Client: Which surface of the target does this antibody Fv cover? The target is the regulator of nucleoside diphosphate kinase from Algoriphagus, possibly one domain of it.
Target sequence: MKLQLKESDYLIIRSLITNSKTQIPLNEKLKLEEEIQKSRIIKDRNFPPDVVCLGCRVEILDLNSMIKNTLIIVLPEEARIKEQKVSLFAPLAIALLGEKEGQIIQWKVQRGTLRLKIIKVEQAVD
Starting binder, HC then LC: VH: DVQLQESGPSLVKPSQTLSLTCSVTGDSITNDDWSWIRKFPGNRLEYMGYVSYSGNTNYNPSLKSRISITRDTSKNQYYLDLNSVTTEDTATYYCANKSLRYWGQGTLVTVSA VL: DIVLTQSPATLSVTPGNSVSLSCRASQSIDLNLHWYQQKSHESPRLLIKYGLKRLSGIPSRFSGSGSGTDFTLSINSVETEDFGMYFCQQSYSDPYTFGGGTKLEIK

Predicted starting complex, target first:
Amino acid sequence: MKLQLKESDYLIIRSLITNSKTQIPLNEKLKLEEEIQKSRIIKDRNFPPDVVCLGCRVEILDLNSMIKNTLIIVLPEEARIKEQKVSLFAPLAIALLGEKEGQIIQWKVQRGTLRLKIIKVEQAVD
Amino acid sequence: DVQLQESGPSLVKPSQTLSLTCSVTGDSITNDDWSWIRKFPGNRLEYMGYVSYSGNTNYNPSLKSRISITRDTSKNQYYLDLNSVTTEDTATYYCANKSLRYWGQGTLVTVSA
Amino acid sequence: DIVLTQSPATLSVTPGNSVSLSCRASQSIDLNLHWYQQKSHESPRLLIKYGLKRLSGIPSRFSGSGSGTDFTLSINSVETEDFGMYFCQQSYSDPYTFGGGTKLEIK
């Protein structure tokens, strides 16, 4: 399934990963470059409300453990783990970006692959 | 909830050192980089510098010979020292994190004989 | 230093009308421009990061556009609470610099 990226998110991500001063691990940088290359870019006003984007609160269910987790995907400088604010560059945030509510993603970790269901996507409110 | 508050004298004489304290609550100062900004009469803002989460500093070159930013992690405070002030240093001084998301209320410091 | 030039210096508007505020950089800064509001007797409030990203809690009538050297902050249907100063700030190179500000006032 082709990822859907909000145009403003795409532009910001591209700017950050091409900037030599940006601190991002090489593996995550390469993964982001690949994902934005494959993505369908959607104008902000047309962006679906149930797709994960920068600034979203995302509730996920680990189908192996049945544990629910909530995170907010934020700009790297806004990350605050105690507040569940996870950097856009964190591996889990990269795996969720552009995915739709109800989708099950497979996330590779050191000891295998986790199956994570996106239960709720809550985009930034105005 | 991160909150910042400036404290220090509101009046400083020319040639003296302007010293301000920023008290941070709601997070440890070791979890971010912390900066000083000033706003001159006429609404001009100047980024003065910052101290990093690890204690390293970065100063605006225009102030480098006069500025010192230090911190005390046990008090969760960081400090501005600006040496050899003149009337041109009269401004409202703000503490903020480096990315300028969280700001103090600002304190007006007047440099006058 | 990168100079940010904001125009107009003052903008008078009747509530309900829309406005655009300009910030021009002396060299390309890509998307490394951020917008702030400062009302009388208050500290600056961050509105938009990287030219485009409105922060949580900022009303949707605020939007940012532009890249490179030319940036715009747009306010659709200005409300009375929006009057005050607006500043742009660049994070492309040290030292960070601010624009001279635009005063948004009631017509």
């Amino acid at each position: 399934m082709k990822l859907q990226l909000k145009e403003s998110d795409y532009l910001i991500i591209r700017s950050l990963i091409t900037n030599s001063k940006t601190q991002i691990p090489l593996n995550e940088k390469l993964k982001l470059e690949e994902e934005i290359q494959k993505s369908r870019i959607i104008k902000d006003r047309n962006f679906p409300p149930d797709v994960v984007c920068l600034g979203c609160r995302v509730e996920i269910l680990d189908l192996n453990s049945m544990i629910k987790n909530t995170l907010i995907i934020v700009l790297p400088e806004e990350a605050r783990i105690k507040e569940q604010k996870v950097s856009l560059f964190a591996p889990l945030a990269i795996a969720l970006l552009g995915e739709k509510e109800g989708q099950i993603i497979q996330w590779k970790v050191q000891r295998g692959t986790l199956r994570l269901k996106i239960i709720k996507v809550e985009q930034a409110v105005d | 909830d991160v909150q910042l508050q400036e404290s220090g004298p509101s009046l400083v004489k020319p040639s003296q050192t302007l010293s301000l304290t920023c008290s941070v609550t709601g997070d440890s100062i070791t979890n971010d980089d912390w900066s000083w900004i000033r706003k001159f009469p006429g609404n001009r803002l100047e980024y003065m510098g910052y101290v990093s989460y690890s204690g390293n500093t970065n100063y605006n070159p225009s102030l480098k010979s006069r500025i010192s930013i230090t911190r005390d992690t046990s008090k969760n405070q960081y400090y501005l020292d600006l040496n050899s002030v003149t009337t041109e240093d009269t401004a409202t001084y703000y503490c903020a994190n480096k990315s300028l998301r969280y700001w103090g209320q600002g304190t007006l410091v007047t440099v006058s004989a | 230093d990168i100079v940010l030039t904001q125009s107009p210096a003052t903008l008078s508007v009747t509530p309900g009308n829309s406005v655009s505020l300009s910030c021009r950089a002396s060299q390309s800064i890509d998307l490394n421009l951020h917008w702030y509001q400062q009302k009388s007797h208050e500290s600056p409030r961050l509105l938009i990061k990287y030219g485009l990203k409105r922060l949580s809690g900022i009303p949707s009538r605020f939007s940012g556009s532009g890249s490179g050297t030319d940036f715009t902050l747009s306010i659709n249907s200005v409300e009375t609470e929006d009057f005050g100063m607006y500043f742009c700030q660049q994070s492309y190179s040290d030292p960070y610099t601010f624009g001279g500000g635009t005063k948004l006032e009631i017509k």

Consultant: It covers a patch with an apolar middle and charged edges. Numbering runs sequentially along each chain; HC and LC mark binder residues, and bare names belong to the target. Helix residues L11, I12 and L16 and loop residue L75 meet LC L31, Y50 and L52. Beside them, the acids E77 and E78 pair with LC K49 and HC R101, while R80 pairs with HC D27 and D32. LC R54 reaches D126. All structures and effects here are a prediction model's reading of the interface, with no experiment behind them. Substitutions carry forward only from a round computed to be favorable.

Client: The first round pairs HC D32S with LC Y50M. How does it fare?

Consultant: It is predicted to weaken binding strongly, so the starting design remains the current lead. HC D32, in CDR-H1, forms a salt bridge with R80. LC Y50, in CDR-L2, packs on I12, L16, L75 and E77 and hydrogen-bonds to E77. The model cannot place the variant with confidence, so its new contacts are unreadable. A likely reason is lost polarity: serine has no charge for R80, and methionine cannot hydrogen-bond to E77 as tyrosine does.

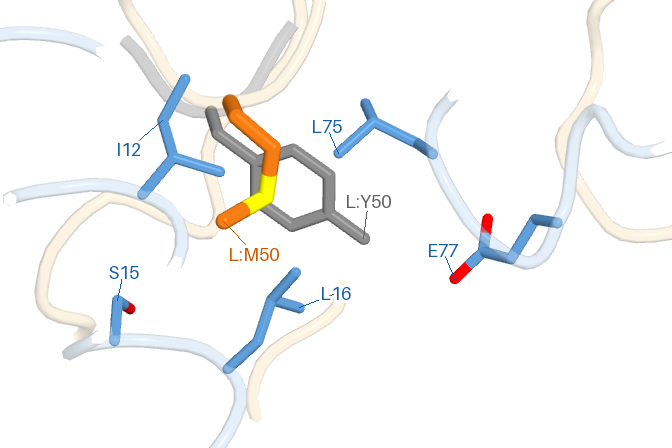
LC Y50M beside target residues I12, L16, L75 and E77, with the old side chain gray, the new one orange and the target blue. Each close-up shows one of several predicted models, with close polar atoms joined by dashes; the text counts only contacts that most of the models share.

Client: Next come LC L55M and LC Y92F together. What do they do?

Consultant: The pair is computed to be favorable, and both substitutions join the current lead. In CDR-L2, L55 has no steady target contact, whereas M55 packs on E78. In CDR-L3, residue 92 keeps its backbone hydrogen bond to K21 after the change. LC K53 also no longer sits close to the like-charged K6. The new M55 contact may help, but the round does not separate the two substitutions.

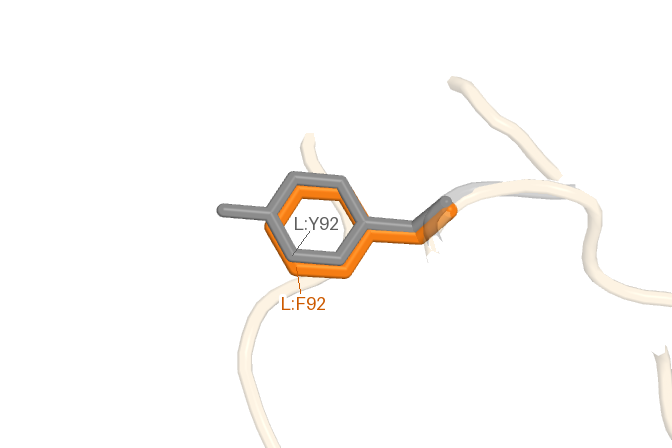
LC Y92F, with no target residue close enough to be drawn.

Client: What about LC L31D on its own?

Consultant: This one is strongly unfavorable by computation, and the current lead stands. L31, in CDR-L1, packs on L11, I12 and S15. The aspartate variant has no confidently modelled pose. Presumably a negative charge suits the apolar L11 and I12 poorly.

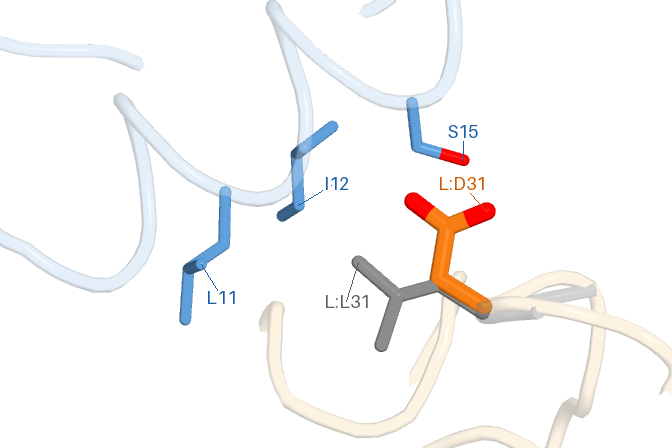
LC L31D laid onto the earlier design's pose, near target residues L11, I12 and S15.

Client: And HC S99K with LC L31S and LC L52A?

Consultant: Together they are predicted to weaken binding by a wide margin, and none is kept. HC S99, in CDR-H3, packs on E77; LC L31 packs on L11, I12 and S15; LC L52, in CDR-L2, packs on S8, L11 and I12. The variant's placement is uncertain. Serine and alanine are both smaller than leucine, so lost apolar surface is a plausible cause, though the round cannot clear or blame HC S99K.

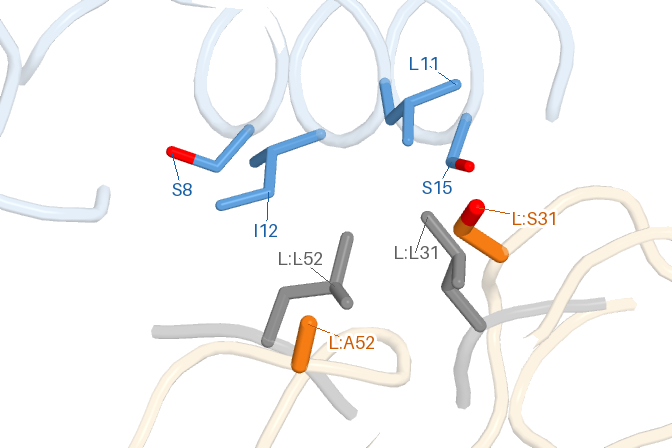
LC L31S and LC L52A near target residues S8, L11, I12 and S15.

Client: Then HC G26D, HC R101G and LC S93L go in together. The effect?

Consultant: Computed to be unfavorable, plainly though not drastically; the current lead is unchanged. HC R101, in CDR-H3, packs on E78 and forms a salt bridge with it, and glycine leaves no steady contact there. In CDR-H1, HC G26 has only a slight touch on K82, which D26 loses. In CDR-L3, LC residue 93 grazes K21 either way. Losing the positive charge opposite E78 may matter most, but the three are not tested apart.

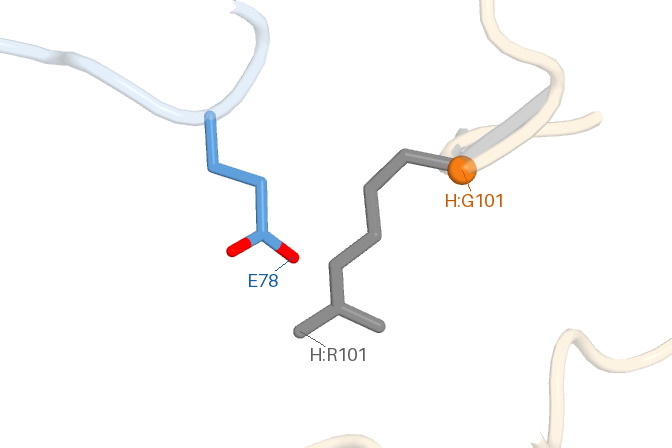
HC R101G near target residue E78.

Client: How does HC N97E do alone?

Consultant: It is predicted to weaken binding strongly, so N97 stays. This CDR-H3 residue makes only a glancing contact with R80, and the variant has no trustworthy pose. A negative charge near R80 might look suitable, so the contacts do not explain the result.

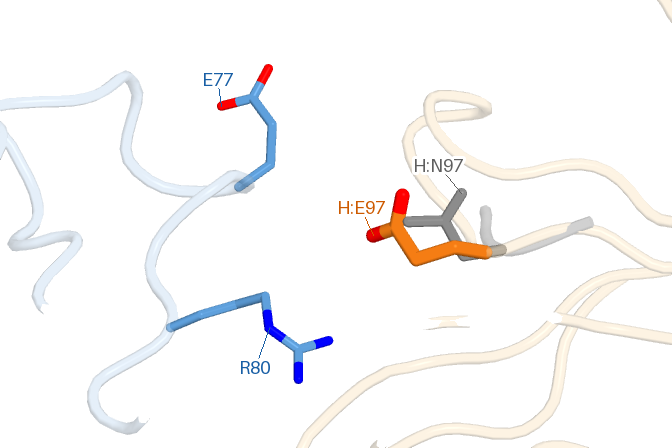
HC N97E near target residues E77 and R80.

Client: The next round combines HC S99K, LC K49Q and LC M55R.

Consultant: The combination is computed to be strongly unfavorable, and the current lead holds. LC K49, a framework residue, packs on L75 and E77 and forms a salt bridge with E77. HC S99 also packs on E77, and LC M55 on E78. None of the replacements is placed confidently. Glutamine is uncharged, so the lost pairing with E77 may contribute. The two added positive charges face acids, yet they do not rescue the round.

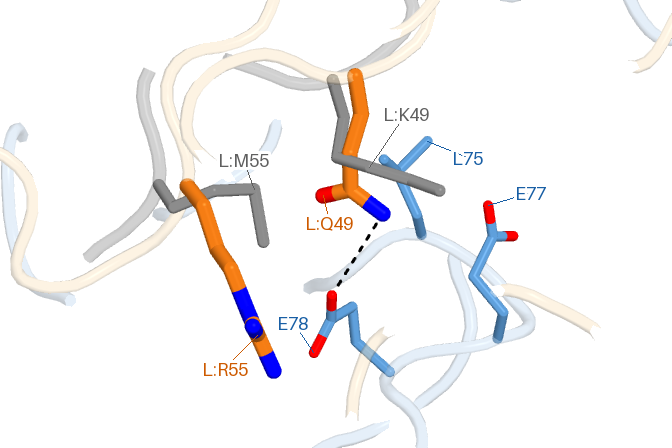
LC K49Q and LC M55R near target residues L75, E77 and E78.

Client: And HC G26L, LC D30T and LC L31Y?

Consultant: Binding is again predicted to weaken greatly, and nothing carries over. In CDR-L1, D30 hydrogen-bonds to S15 while L31 packs on L11, I12 and S15; HC G26 merely brushes K82. The new arrangement cannot be modelled reliably. Tyrosine is larger and more polar than leucine, which may suit the space at L11 and I12 less well, but the blame remains shared.

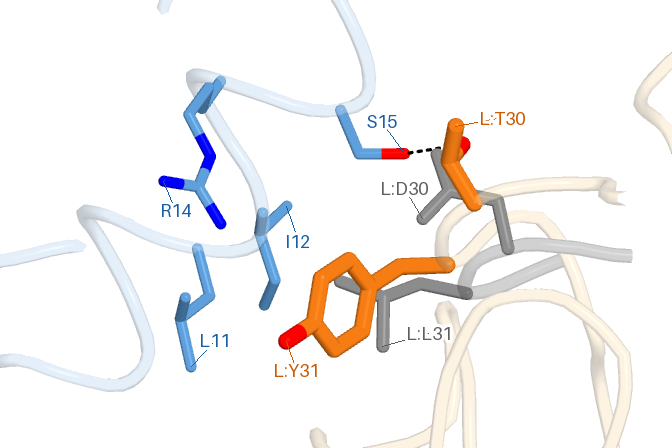
LC L31Y and LC D30T near target residues L11, I12, R14 and S15.

Client: What follows from HC R101E, HC Y102R and LC L52R?

Consultant: A strongly unfavorable result, as computed, leaving the current lead in place. HC R101 pairs with E78, its CDR-H3 neighbor Y102 lightly touches R80, and LC L52 packs on S8, L11 and I12. No confident pose emerges for the variant. All three changes probably put charge where it fits badly: acid facing E78, base near R80, and base against apolar L11 and I12.

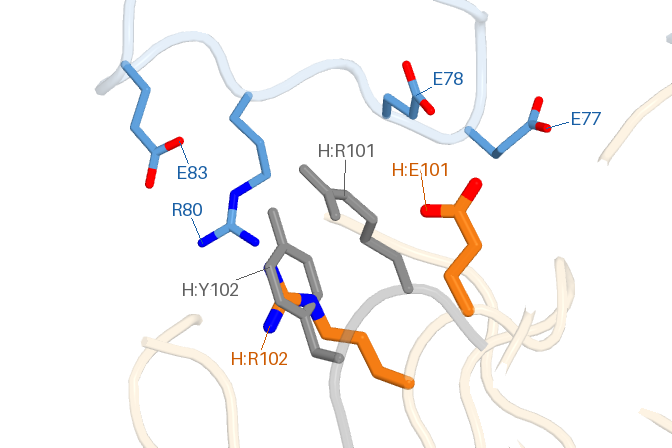
HC R101E and HC Y102R near target residues E77, E78, R80 and E83.

Client: Now LC K53Y by itself.

Consultant: It is predicted to strengthen binding, and Y53 enters the current lead. In CDR-L2, the K53 side chain hydrogen-bonds to the backbone of L54 and packs on that residue. Y53 instead packs on I12, L54 and L75, while LC L31 gives up its contact with I12. Tyrosine's broad aromatic ring probably suits this apolar cluster better than a charged lysine, and here the effect belongs to one substitution.

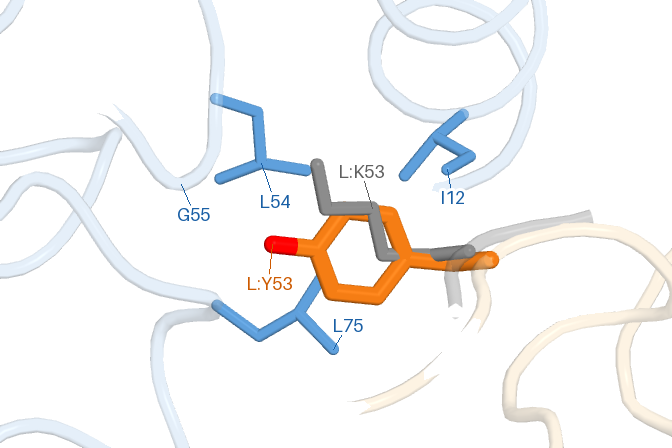
LC K53Y near target residues I12, L54, G55 and L75.

Client: Does LC L31P change anything?

Consultant: Yes, it is computed to be strongly unfavorable, so L31 remains. In the current lead it packs on L11 and S15, and the proline variant is not placed confidently. Proline is apolar too, so polarity is not the obvious cause; its smaller side chain may fill the space less well.

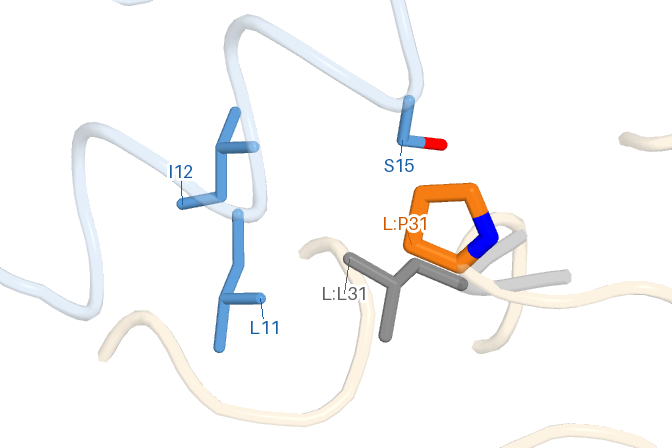
LC L31P laid onto the earlier design's pose, near target residues L11, I12 and S15.

Client: And LC Y96W?

Consultant: The prediction is neutral, with binding about the same, and the substitution is not carried forward. Neither aromatic residue makes steady contact with the target from this CDR-L3 position, which fits the lack of effect.

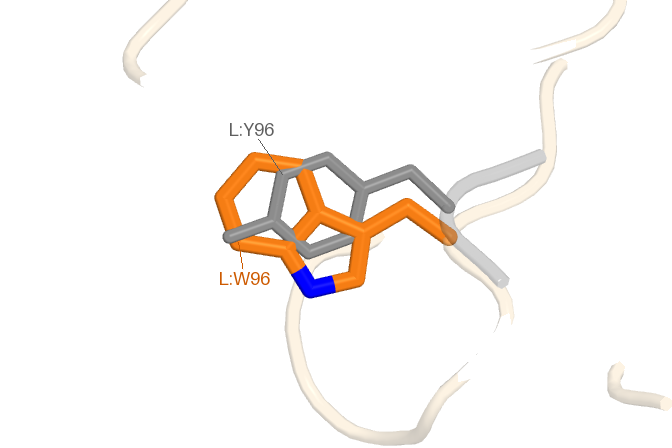
LC Y96W, with no target residue close enough to be drawn.

Client: Suppose LC Y53M and LC S91V are made together.

Consultant: They are predicted to weaken binding strongly, and Y53 and S91 stay. M53 still packs on I12, L54 and L75. In CDR-L3, however, S91's backbone hydrogen bond to K21 disappears, leaving V91 a faint touch on N19. Elsewhere, HC R101 stops packing on E78 and comes close to like-charged K85, and LC K49 and Y50 stop packing on E77. This wider loss of contact with the acids may explain the drop, but not which substitution causes it.

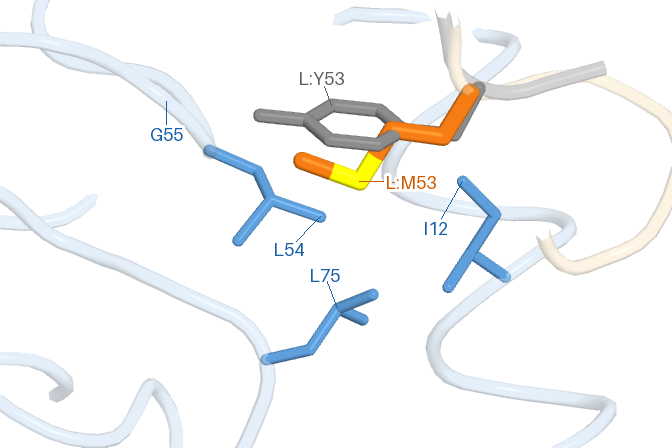
LC Y53M near target residues I12, L54, G55 and L75.

Client: Another CDR-L2 pair is LC Y50F with LC R54W.

Consultant: It is strongly unfavorable as computed, and the current lead keeps Y50 and R54. Y50 packs on L16, L75 and E77 and hydrogen-bonds to E77. R54 no longer has a steady target contact in this design. The variant's pose is not reliable. Phenylalanine retains the ring but lacks the hydroxyl, so losing the bond to E77 is a reasonable suspicion, with R54W a possible contributor.

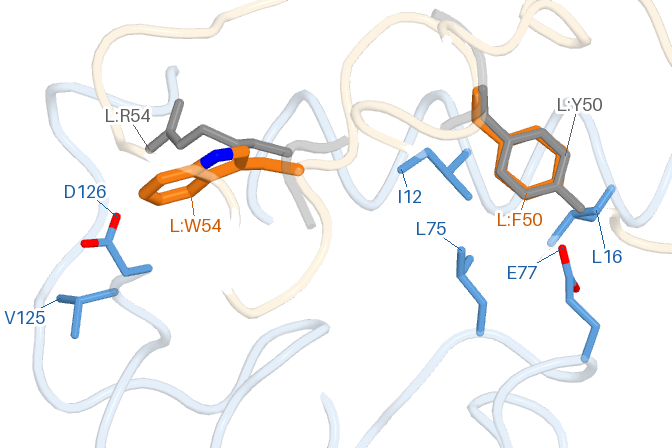
LC Y50F and LC R54W near target residues I12, L16, L75, E77, V125 and D126.

Client: How do LC D30K and LC N32M work in CDR-L1?

Consultant: The pair is computed to be unfavorable to a plain degree, and neither is adopted. D30's hydrogen bond to S15 gives way to K30 skimming S15 and T18. N32 only grazes N19, whereas M32 packs on S15, L16 and N19. That added packing evidently does not make up the difference, perhaps because the D30 bond is lost.

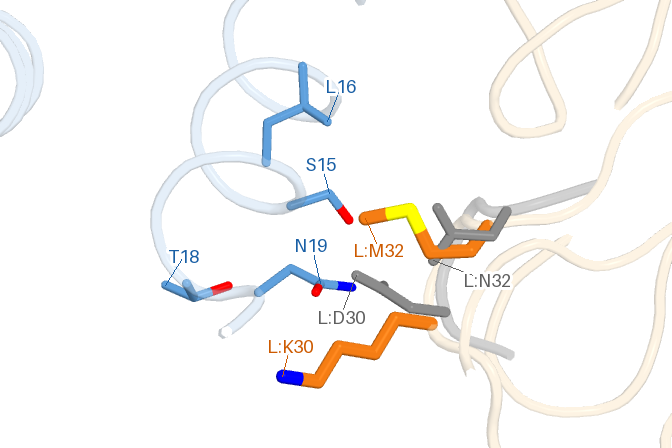
LC N32M and LC D30K near target residues S15, L16, T18 and N19.

Client: What about LC L31F, LC Y53F and LC R54G together?

Consultant: This trio is predicted to weaken binding strongly, and the current lead is untouched. Yet F31 still packs on L11 and S15, and F53 keeps I12, L54 and L75 while adding G55. Residue 54 has no steady contact before or after. The listed contacts therefore do not account for the loss.

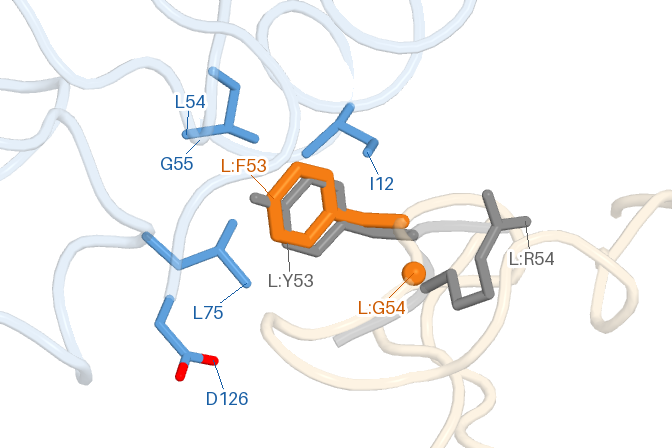
LC Y53F and LC R54G near target residues I12, L54, G55, L75 and D126.

Client: And LC N32F, LC G51A and LC F92N?

Consultant: Together they are computed to be favorable, and all three join the current lead. F32 packs on S15, L16 and N19, where N32 barely reaches N19. A51, like G51, has no steady target contact. At position 92 the backbone hydrogen bond to K21 fades to a light touch. LC L31 regains I12, while L52 and Y53 let it go. The large aromatic side chain at 32 may drive the gain, but the round does not isolate it.

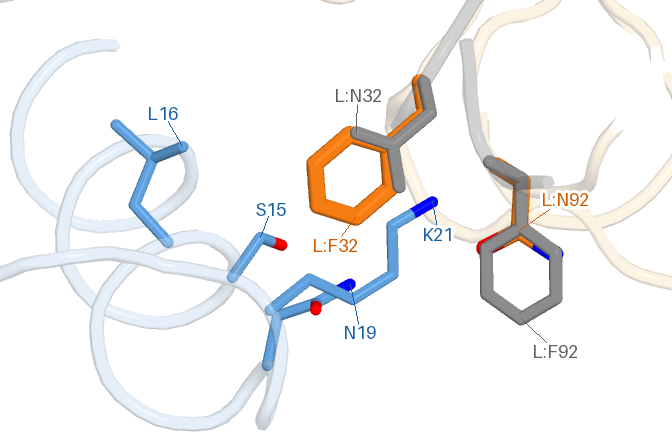
LC N32F and LC F92N near target residues S15, L16, N19 and K21.

Client: Which design comes out best overall?

Consultant: The one from that round, with binding predicted to be much stronger than at the start. It carries LC N32F, G51A, K53Y, L55M and Y92N, and its HC is unchanged.
Final design, HC then LC: VH: DVQLQESGPSLVKPSQTLSLTCSVTGDSITNDDWSWIRKFPGNRLEYMGYVSYSGNTNYNPSLKSRISITRDTSKNQYYLDLNSVTTEDTATYYCANKSLRYWGQGTLVTVSA VL: DIVLTQSPATLSVTPGNSVSLSCRASQSIDLFLHWYQQKSHESPRLLIKYALYRMSGIPSRFSGSGSGTDFTLSINSVETEDFGMYFCQQSNSDPYTFGGGTKLEIK

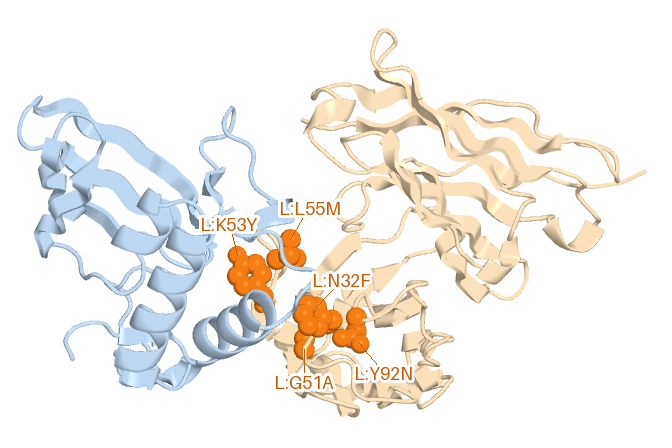
The whole final complex, with the target pale blue, the binder pale orange and the side chains that differ from the start as orange spheres.

Client: So what does this target want from a binder?

Consultant: The predictions favor an apolar light-chain center framed by matched charges. At L11 and I12 they favor leucine at LC 31: aspartate and proline each fail alone, and serine, tyrosine and phenylalanine fail in company. Leucine at LC 52 also looks worth keeping, though alanine and arginine are tried there only within groups.

Near L54 and L75, tyrosine at LC 53 has the clearest support, since it improves on lysine by itself. Methionine and phenylalanine keep similar packing there but sit in unfavorable combinations. At LC 32, a large aromatic facing S15 and L16 is promising but not isolated. Tyrosine at LC 50 offers both packing and a hydrogen bond to E77, and LC D30 offers one to S15; their replacements fail, always alongside other changes.

For the acids E77 and E78, the expected match is a positive charge at LC 49 and HC 101. For R80, it is an acid at HC 27, which is never varied, and perhaps at HC 32. Methionine at LC 55 adds contact with E78, with its own share of the benefit unresolved.

What to avoid is charge against the apolar helix face and an acid opposite E78. Matching charge alone is no guarantee: HC N97E fails near R80 without a clear reason, and HC S99K appears only in unfavorable groups. LC 96, away from the target, seems to tolerate tyrosine or tryptophan equally.